The target was a bacterial DUF7716 domain-containing protein, possibly just one domain of it. Its binding site spanned helices, strands and loops, mixing many acidic side chains with several aromatic ones.

Target sequence: MIKFIGIKNLIDSKENLSDYGFIYTLRNDDVETREGLLKCTFLLPENENDELLIESNKDYKNWLESPTFTDVVNNYMENHSDAATHSLINAVLHYWNHDDFLD

Starting binder, a 126-residue nanobody (VHH): EVQLLESGGGLVQPGGSLRLSCAASGFTLSKHYMSWVRQAPGKGPEWVSGIYHFSGITYYADSVQGRFTISRDNSKNTLYLQMNSLRAEDTAVYYCARVKLVGQFLGKVTVEIKSRGQGTLVTVSS

A model of the two together, with the target as the first chain:
Amino acid sequence: MIKFIGIKNLIDSKENLSDYGFIYTLRNDDVETREGLLKCTFLLPENENDELLIESNKDYKNWLESPTFTDVVNNYMENHSDAATHSLINAVLHYWNHDDFLD
Amino acid sequence: EVQLLESGGGLVQPGGSLRLSCAASGFTLSKHYMSWVRQAPGKGPEWVSGIYHFSGITYYADSVQGRFTISRDNSKNTLYLQMNSLRAEDTAVYYCARVKLVGQFLGKVTVEIKSRGQGTLVTVSS
């Protein structure tokens, strides 16, 4: 089980994320605001035992798929060569709210 | 307006091959989860295969793994399903769909269909 505290650390590690499966958060984490995402606990299962552990525990909820998250960040960076962390978080929230990429 | 038009269905013998096409308009395919979903007579919809946004990573239901290949041509905004080694149980109306992935657990994928075409009928007759 890989764990990140705050979306900045998740963004910084995007090249090492799995190319399949969901990223999970704590059930009560706020994934709908920048302030919330900066404080979220992000959990990435590494194997089927981790998936079973997450599925058996009501304290977790799925968020974005790892490949989707990476695509959202990479797409924005390709269109904005000097994107700040704040702007990358806004791109993630845009996708979360609209199921569409912020260019 | 979003439109999806499936084609390439037909009658084929068991063991045969067929290639489905889906022409998309009103949106860019590579910005969305795209899937093939099928519905056999008297059954509910069954997710068959999907392809991720820009990464293009592909997923398959266990029932079609190794026999079907999803692909796309972004220059033509067209999604494809190559179907090999067809079986009678593959008989269904096949839909090209824009979907949201809502679950993935031990290789099983659950989707919410956001939009789909009218479908194309595939009949595999013994």

Residues were numbered sequentially along each chain, not by an antibody scheme. All structures and outcomes were computational predictions, and none was confirmed by experiment. Each candidate carried one swap in the binder and was compared with the parent, the best design up to that point.

## Candidate 1: S55N

S55N made little difference to predicted binding. In CDR2, Ser55 had hydrogen-bonded to the target's Asp71 through backbone and side chain. Asparagine, also a hydrogen-bond donor, kept those bonds and added some packing against Asp71, to no evident benefit. The parent retained serine.

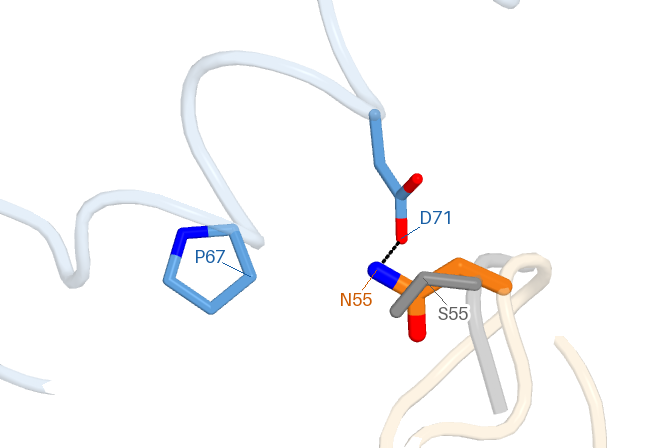
S55N beside target Pro67 and Asp71, with the old side chain in gray, the new one in orange and target residues in blue. Each close-up shows one of several predicted models, with close polar atoms joined by dashes; the text follows the consensus of the predictions, so the two can differ.

## Candidate 2: K100L

With K100L applied, predicted binding was greatly reduced. Lys100 in CDR3 had formed a salt bridge with the target's Asp99, which an uncharged leucine could not replace. That loss was the probable cause, although the candidate could not be placed reliably on the target. Lysine stayed.

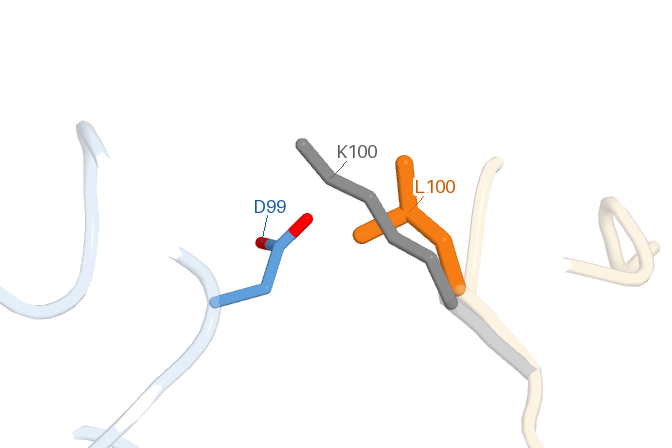
K100L near target Asp99, with the candidate overlaid on the parent's pose.

## Candidate 3: H53G

In the model, H53G appeared to leave the binder worse at binding. His53 in CDR2 had rested against target Thr68, Tyr95 and Phe101 and hydrogen-bonded to Tyr95. Glycine had no side chain for either job, a plausible explanation, though its own binding geometry was uncertain. The swap was dropped.

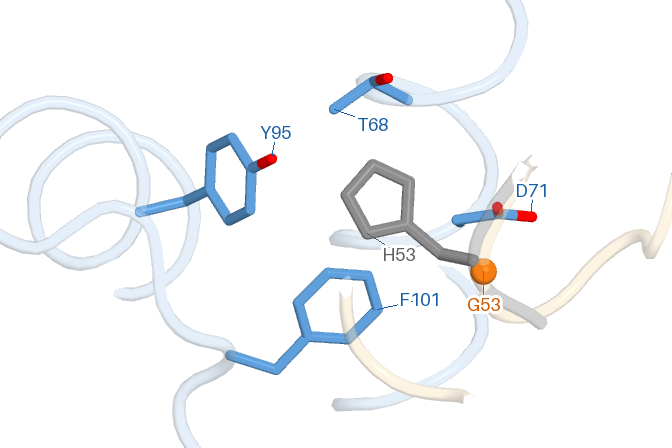
H53G among target Thr68, Asp71, Tyr95 and Phe101.

## Candidate 4: F105I

F105I sent predicted binding sharply up relative to the parent. Phe105 in CDR3 had lain against Glu51, Leu52 and Glu55 on a target helix, whereas isoleucine met Glu51, Ile54 and Glu55. The binder's Gln104 also gained packing against target Gly21, and its Leu106 against target Leu52. The smaller, branched side chain may have let the whole loop settle more snugly. This candidate became the parent.

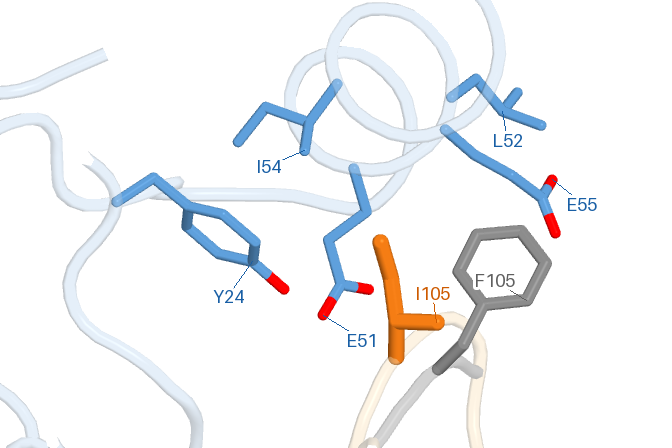
F105I with target Tyr24, Glu51, Leu52, Ile54 and Glu55.

## Candidate 5: K31R

K31R was predicted to favor complex formation. Lys31 in CDR1 had leaned on target Phe101 and paired with Asp103. Arginine preserved these contacts, adding a salt bridge to target Asp100 and a hydrogen bond to the Phe101 backbone. Its broad guanidinium group seemed better able to span this acidic loop, and the swap was carried forward.

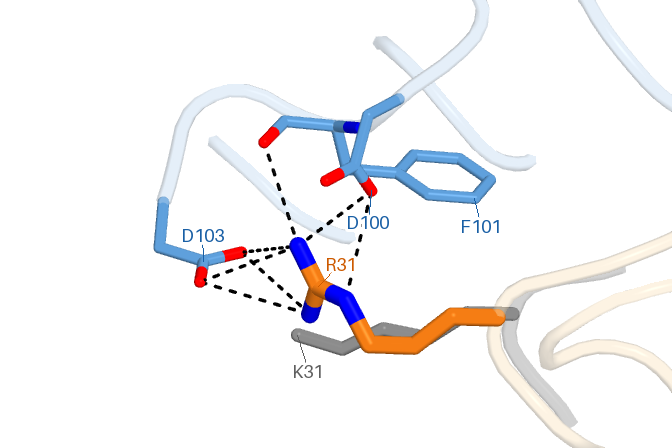
K31R beside target Asp100, Phe101 and Asp103.

## Candidate 6: L29I

Grafting L29I onto the parent left its modelled grip about the same. Neither leucine nor isoleucine at this CDR1 position made lasting contact with the target, so exchanging the hydrophobic isomers probably changed little at the interface. Leucine was kept.

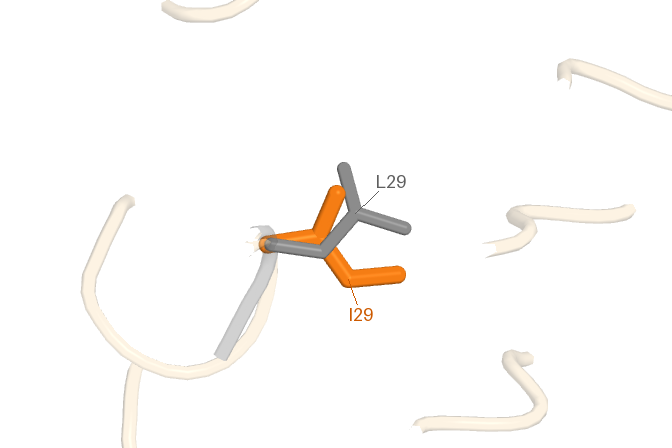
L29I, with no target residue near enough to be drawn.

## Candidate 7: L106H

L106H made the nanobody a poorer predicted binder. Leu106 in CDR3 had nestled among target Glu48, Glu51, Leu52 and Glu55, with a backbone hydrogen bond to Glu51. Histidine held on to Leu52 alone. The binder's Gln104 also lost packing against target Tyr20 and Gly21, and its Ile105 against Glu51, suggesting that the flat, polar ring unsettled the loop. The parent stood.

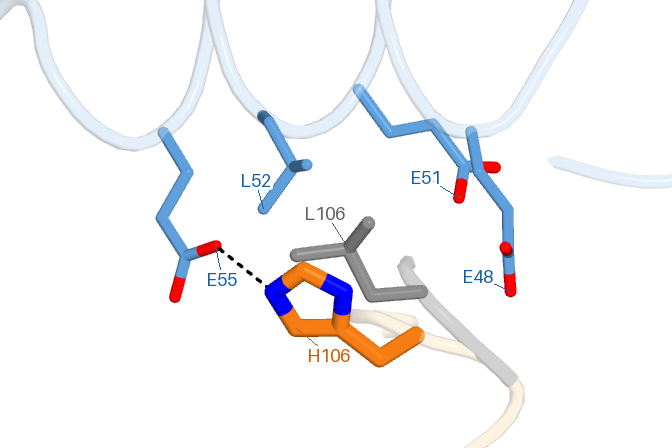
L106H among target Glu48, Glu51, Leu52 and Glu55.

## Candidate 8: G103R

With G103R in place, computed binding was roughly maintained. Gly103 in CDR3 had only grazed target Phe22. Arginine formed a salt bridge with target Glu55, but the binder's Leu106 lost contact with target Glu48. The gain and loss may have cancelled, and the swap was not adopted.

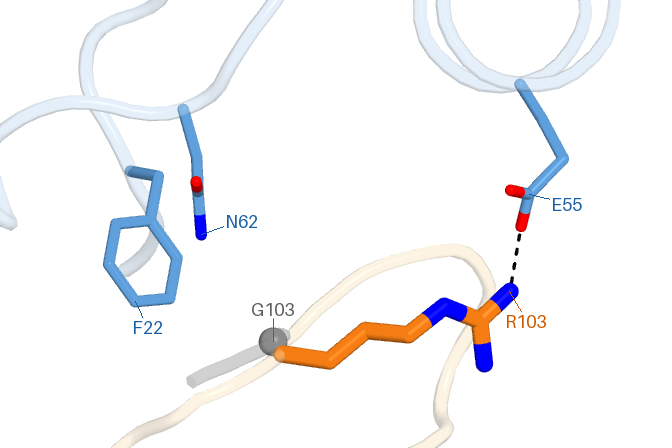
G103R near target Phe22, Glu55 and Asn62.

## Candidate 9: G107W

G107W appeared in the model to leave the binder less able to bind. Gly107 in CDR3 had brushed target Tyr20, and tryptophan, for all its size, only skimmed Tyr20 and Glu48. Meanwhile binder Ile105 lost contact with target Ile54, and binder Leu106 with target Glu55. The bulky ring may have displaced its neighbors, or the loop may have needed glycine's flexibility. Glycine remained.

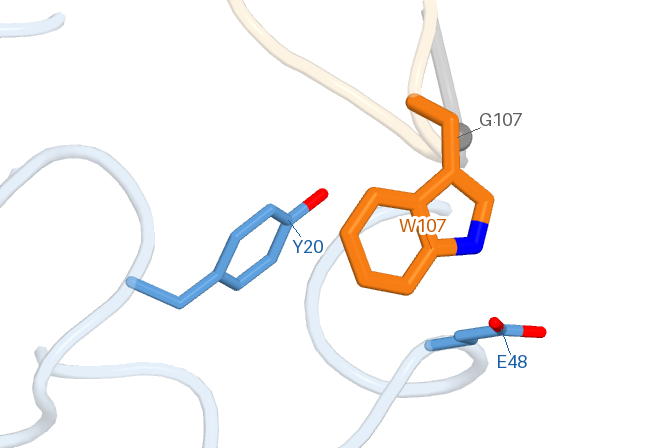
G107W near target Tyr20 and Glu48.

## Candidate 10: F54R

F54R brought predicted binding down from the parent's level. Phe54 in CDR2 had packed against target Asp71, Asn75 and Phe101, with a backbone hydrogen bond to Asp71. Arginine lay along target Asp71, Asn74, Asn75 and Glu78, forming a salt bridge with the last, while binder His53 picked up packing against target Tyr95. These gains apparently did not repay the lost aromatic contact and backbone bond, and the swap was discarded.

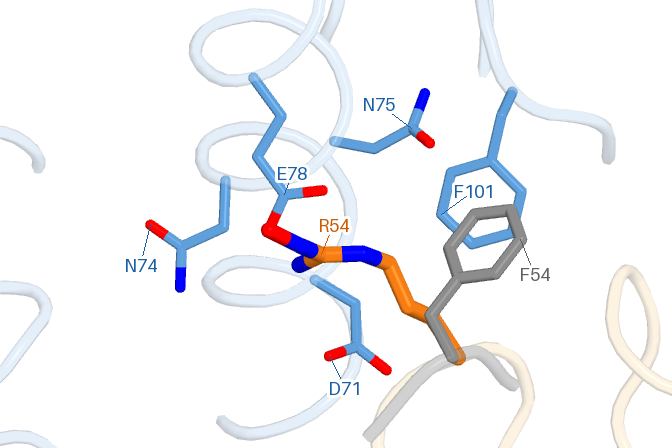
F54R with target Asp71, Asn74, Asn75, Glu78 and Phe101.

## Candidate 11: H53D

H53D was predicted to strongly disfavor complex formation. Aspartate still touched target Phe101 but lacked histidine's packing against Thr68 and hydrogen bond to Tyr95. It also put a negative charge close to target Asp71, and binder Leu106 lost contact with target Glu55. Repulsion on top of lost contacts could explain why the setback was larger than with glycine. Histidine stayed.

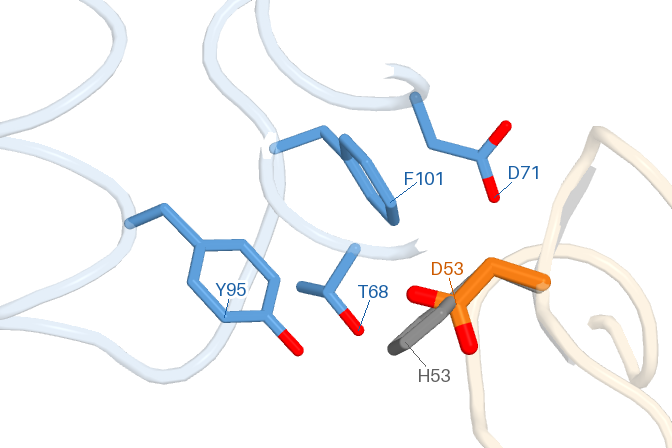
H53D among target Thr68, Asp71, Tyr95 and Phe101.

## Candidate 12: Y33Q

Introducing Y33Q into the parent improved its predicted grip. Tyr33 in CDR1 had made no consistent contact with the target, whereas glutamine hydrogen-bonded to target Glu65. Its slimmer, flexible side chain presumably could aim a donor at the carboxylate where the rigid ring could not. This candidate became the parent.

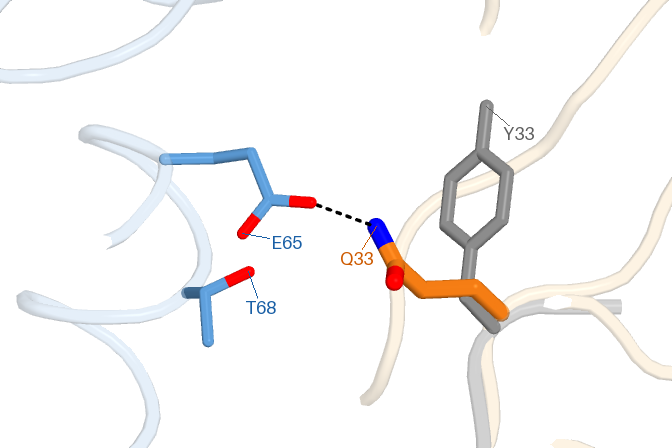
Y33Q beside target Glu65 and Thr68.

## Candidate 13: L101V

L101V made the nanobody bind much as before in the prediction. Like Leu101, valine at this CDR3 position sat against target Phe22 and Glu65, so the shorter hydrophobic side chain seemed sufficient. A new hydrogen bond from binder Tyr52 to target Glu65 brought no clear advantage, and leucine was retained.

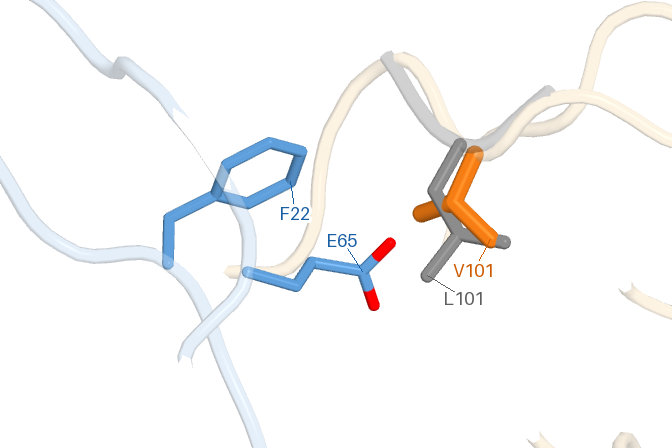
L101V beside target Phe22 and Glu65.

## Candidate 14: G103A

With G103A applied, binding was expected to hold about steady. Glycine had lightly touched target Phe22 and Asn62, and alanine brushed only Phe22. Binder Lys100 lost packing against target Asp99, and binder Ile105 against target Glu55, at no apparent cost. As with arginine, the position seemed tolerant of change, but the parent kept glycine.

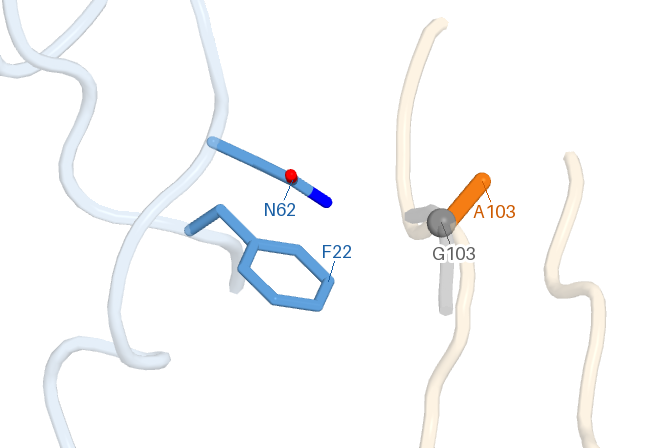
G103A near target Phe22 and Asn62.

## Candidate 15: R31L

As modelled, R31L left the binder worse at engaging the target. Arginine's salt bridges to target Asp100 and Asp103 disappeared, along with its hydrogen bond to the Phe101 backbone, and leucine scarcely reached Phe101. Together with the lysine comparison, this suggested that reach, positive charge and hydrogen-bond donors mattered here. Arginine remained.

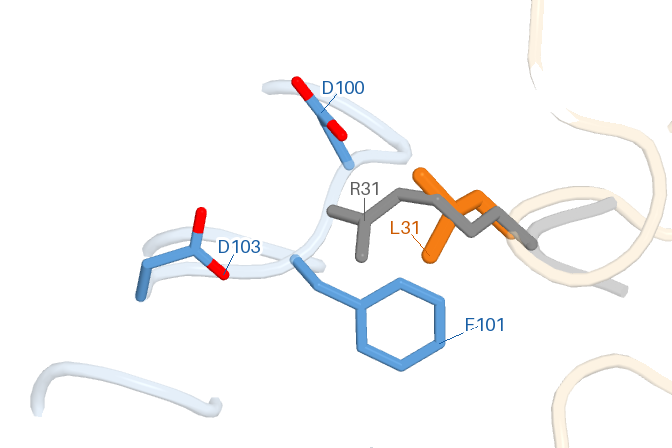
R31L beside target Asp100, Phe101 and Asp103.

## Candidate 16: L106S

L106S moved predicted binding down relative to the parent. Serine touched and hydrogen-bonded to target Glu48 but gave up leucine's contacts with Glu51, Leu52 and Glu55. Binder Gln104 lost its hold on target Gly21, and binder Lys100 its packing against target Asp99, although binder Tyr52 gained a hydrogen bond to target Glu65. Like histidine, serine seemed unable to replace leucine's aliphatic surface along the helix, and it was not carried forward.

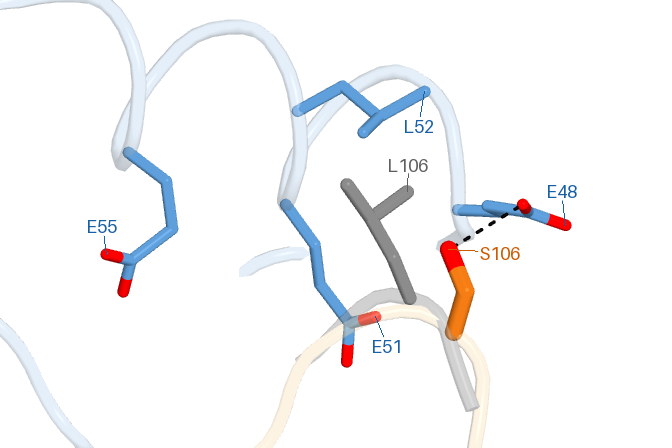
L106S among target Glu48, Glu51, Leu52 and Glu55.

## The resulting design

The best design combined F105I, K31R and Y33Q and was predicted to bind far better than the start, with a confidently modelled interface.

Final sequence: EVQLLESGGGLVQPGGSLRLSCAASGFTLSRHQMSWVRQAPGKGPEWVSGIYHFSGITYYADSVQGRFTISRDNSKNTLYLQMNSLRAEDTAVYYCARVKLVGQILGKVTVEIKSRGQGTLVTVSS

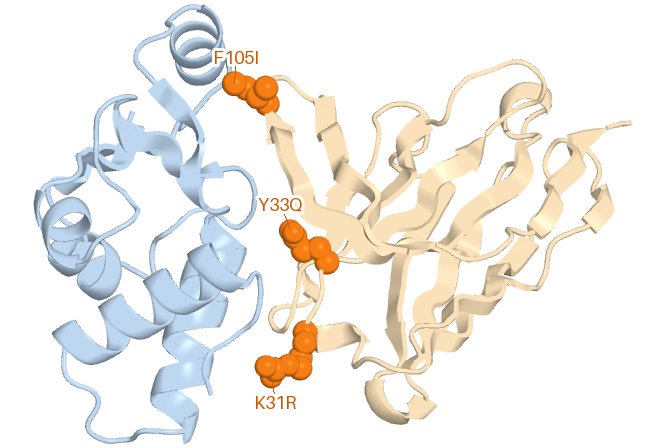
The whole final complex, with the target in pale blue, the binder in pale orange and side chains that differ from the start as orange spheres.

The predictions favored positive charge facing the target's acidic C-terminal loop: arginine at binder position 31 for Asp100 and Asp103, and lysine at 100 for Asp99. They also favored glutamine at 33 as a hydrogen-bond partner for target Glu65. In CDR2, rings were preferred, with histidine at 53 bonding to target Tyr95 and phenylalanine at 54 packing against target Phe101. In CDR3, the branched aliphatic side chains of Ile105 and Leu106 best suited the target helix around Glu51 and Glu55.

Binder positions 29, 55, 101 and 103 tolerated the swaps tried without improving. The predictions argued against an acid or glycine at 53, leucine in place of the charges at 31 and 100, polar residues at 106, and bulky aromatics at 105 or 107. Even on this acidic surface, a new salt bridge brought no predicted gain when it came at the expense of existing packing.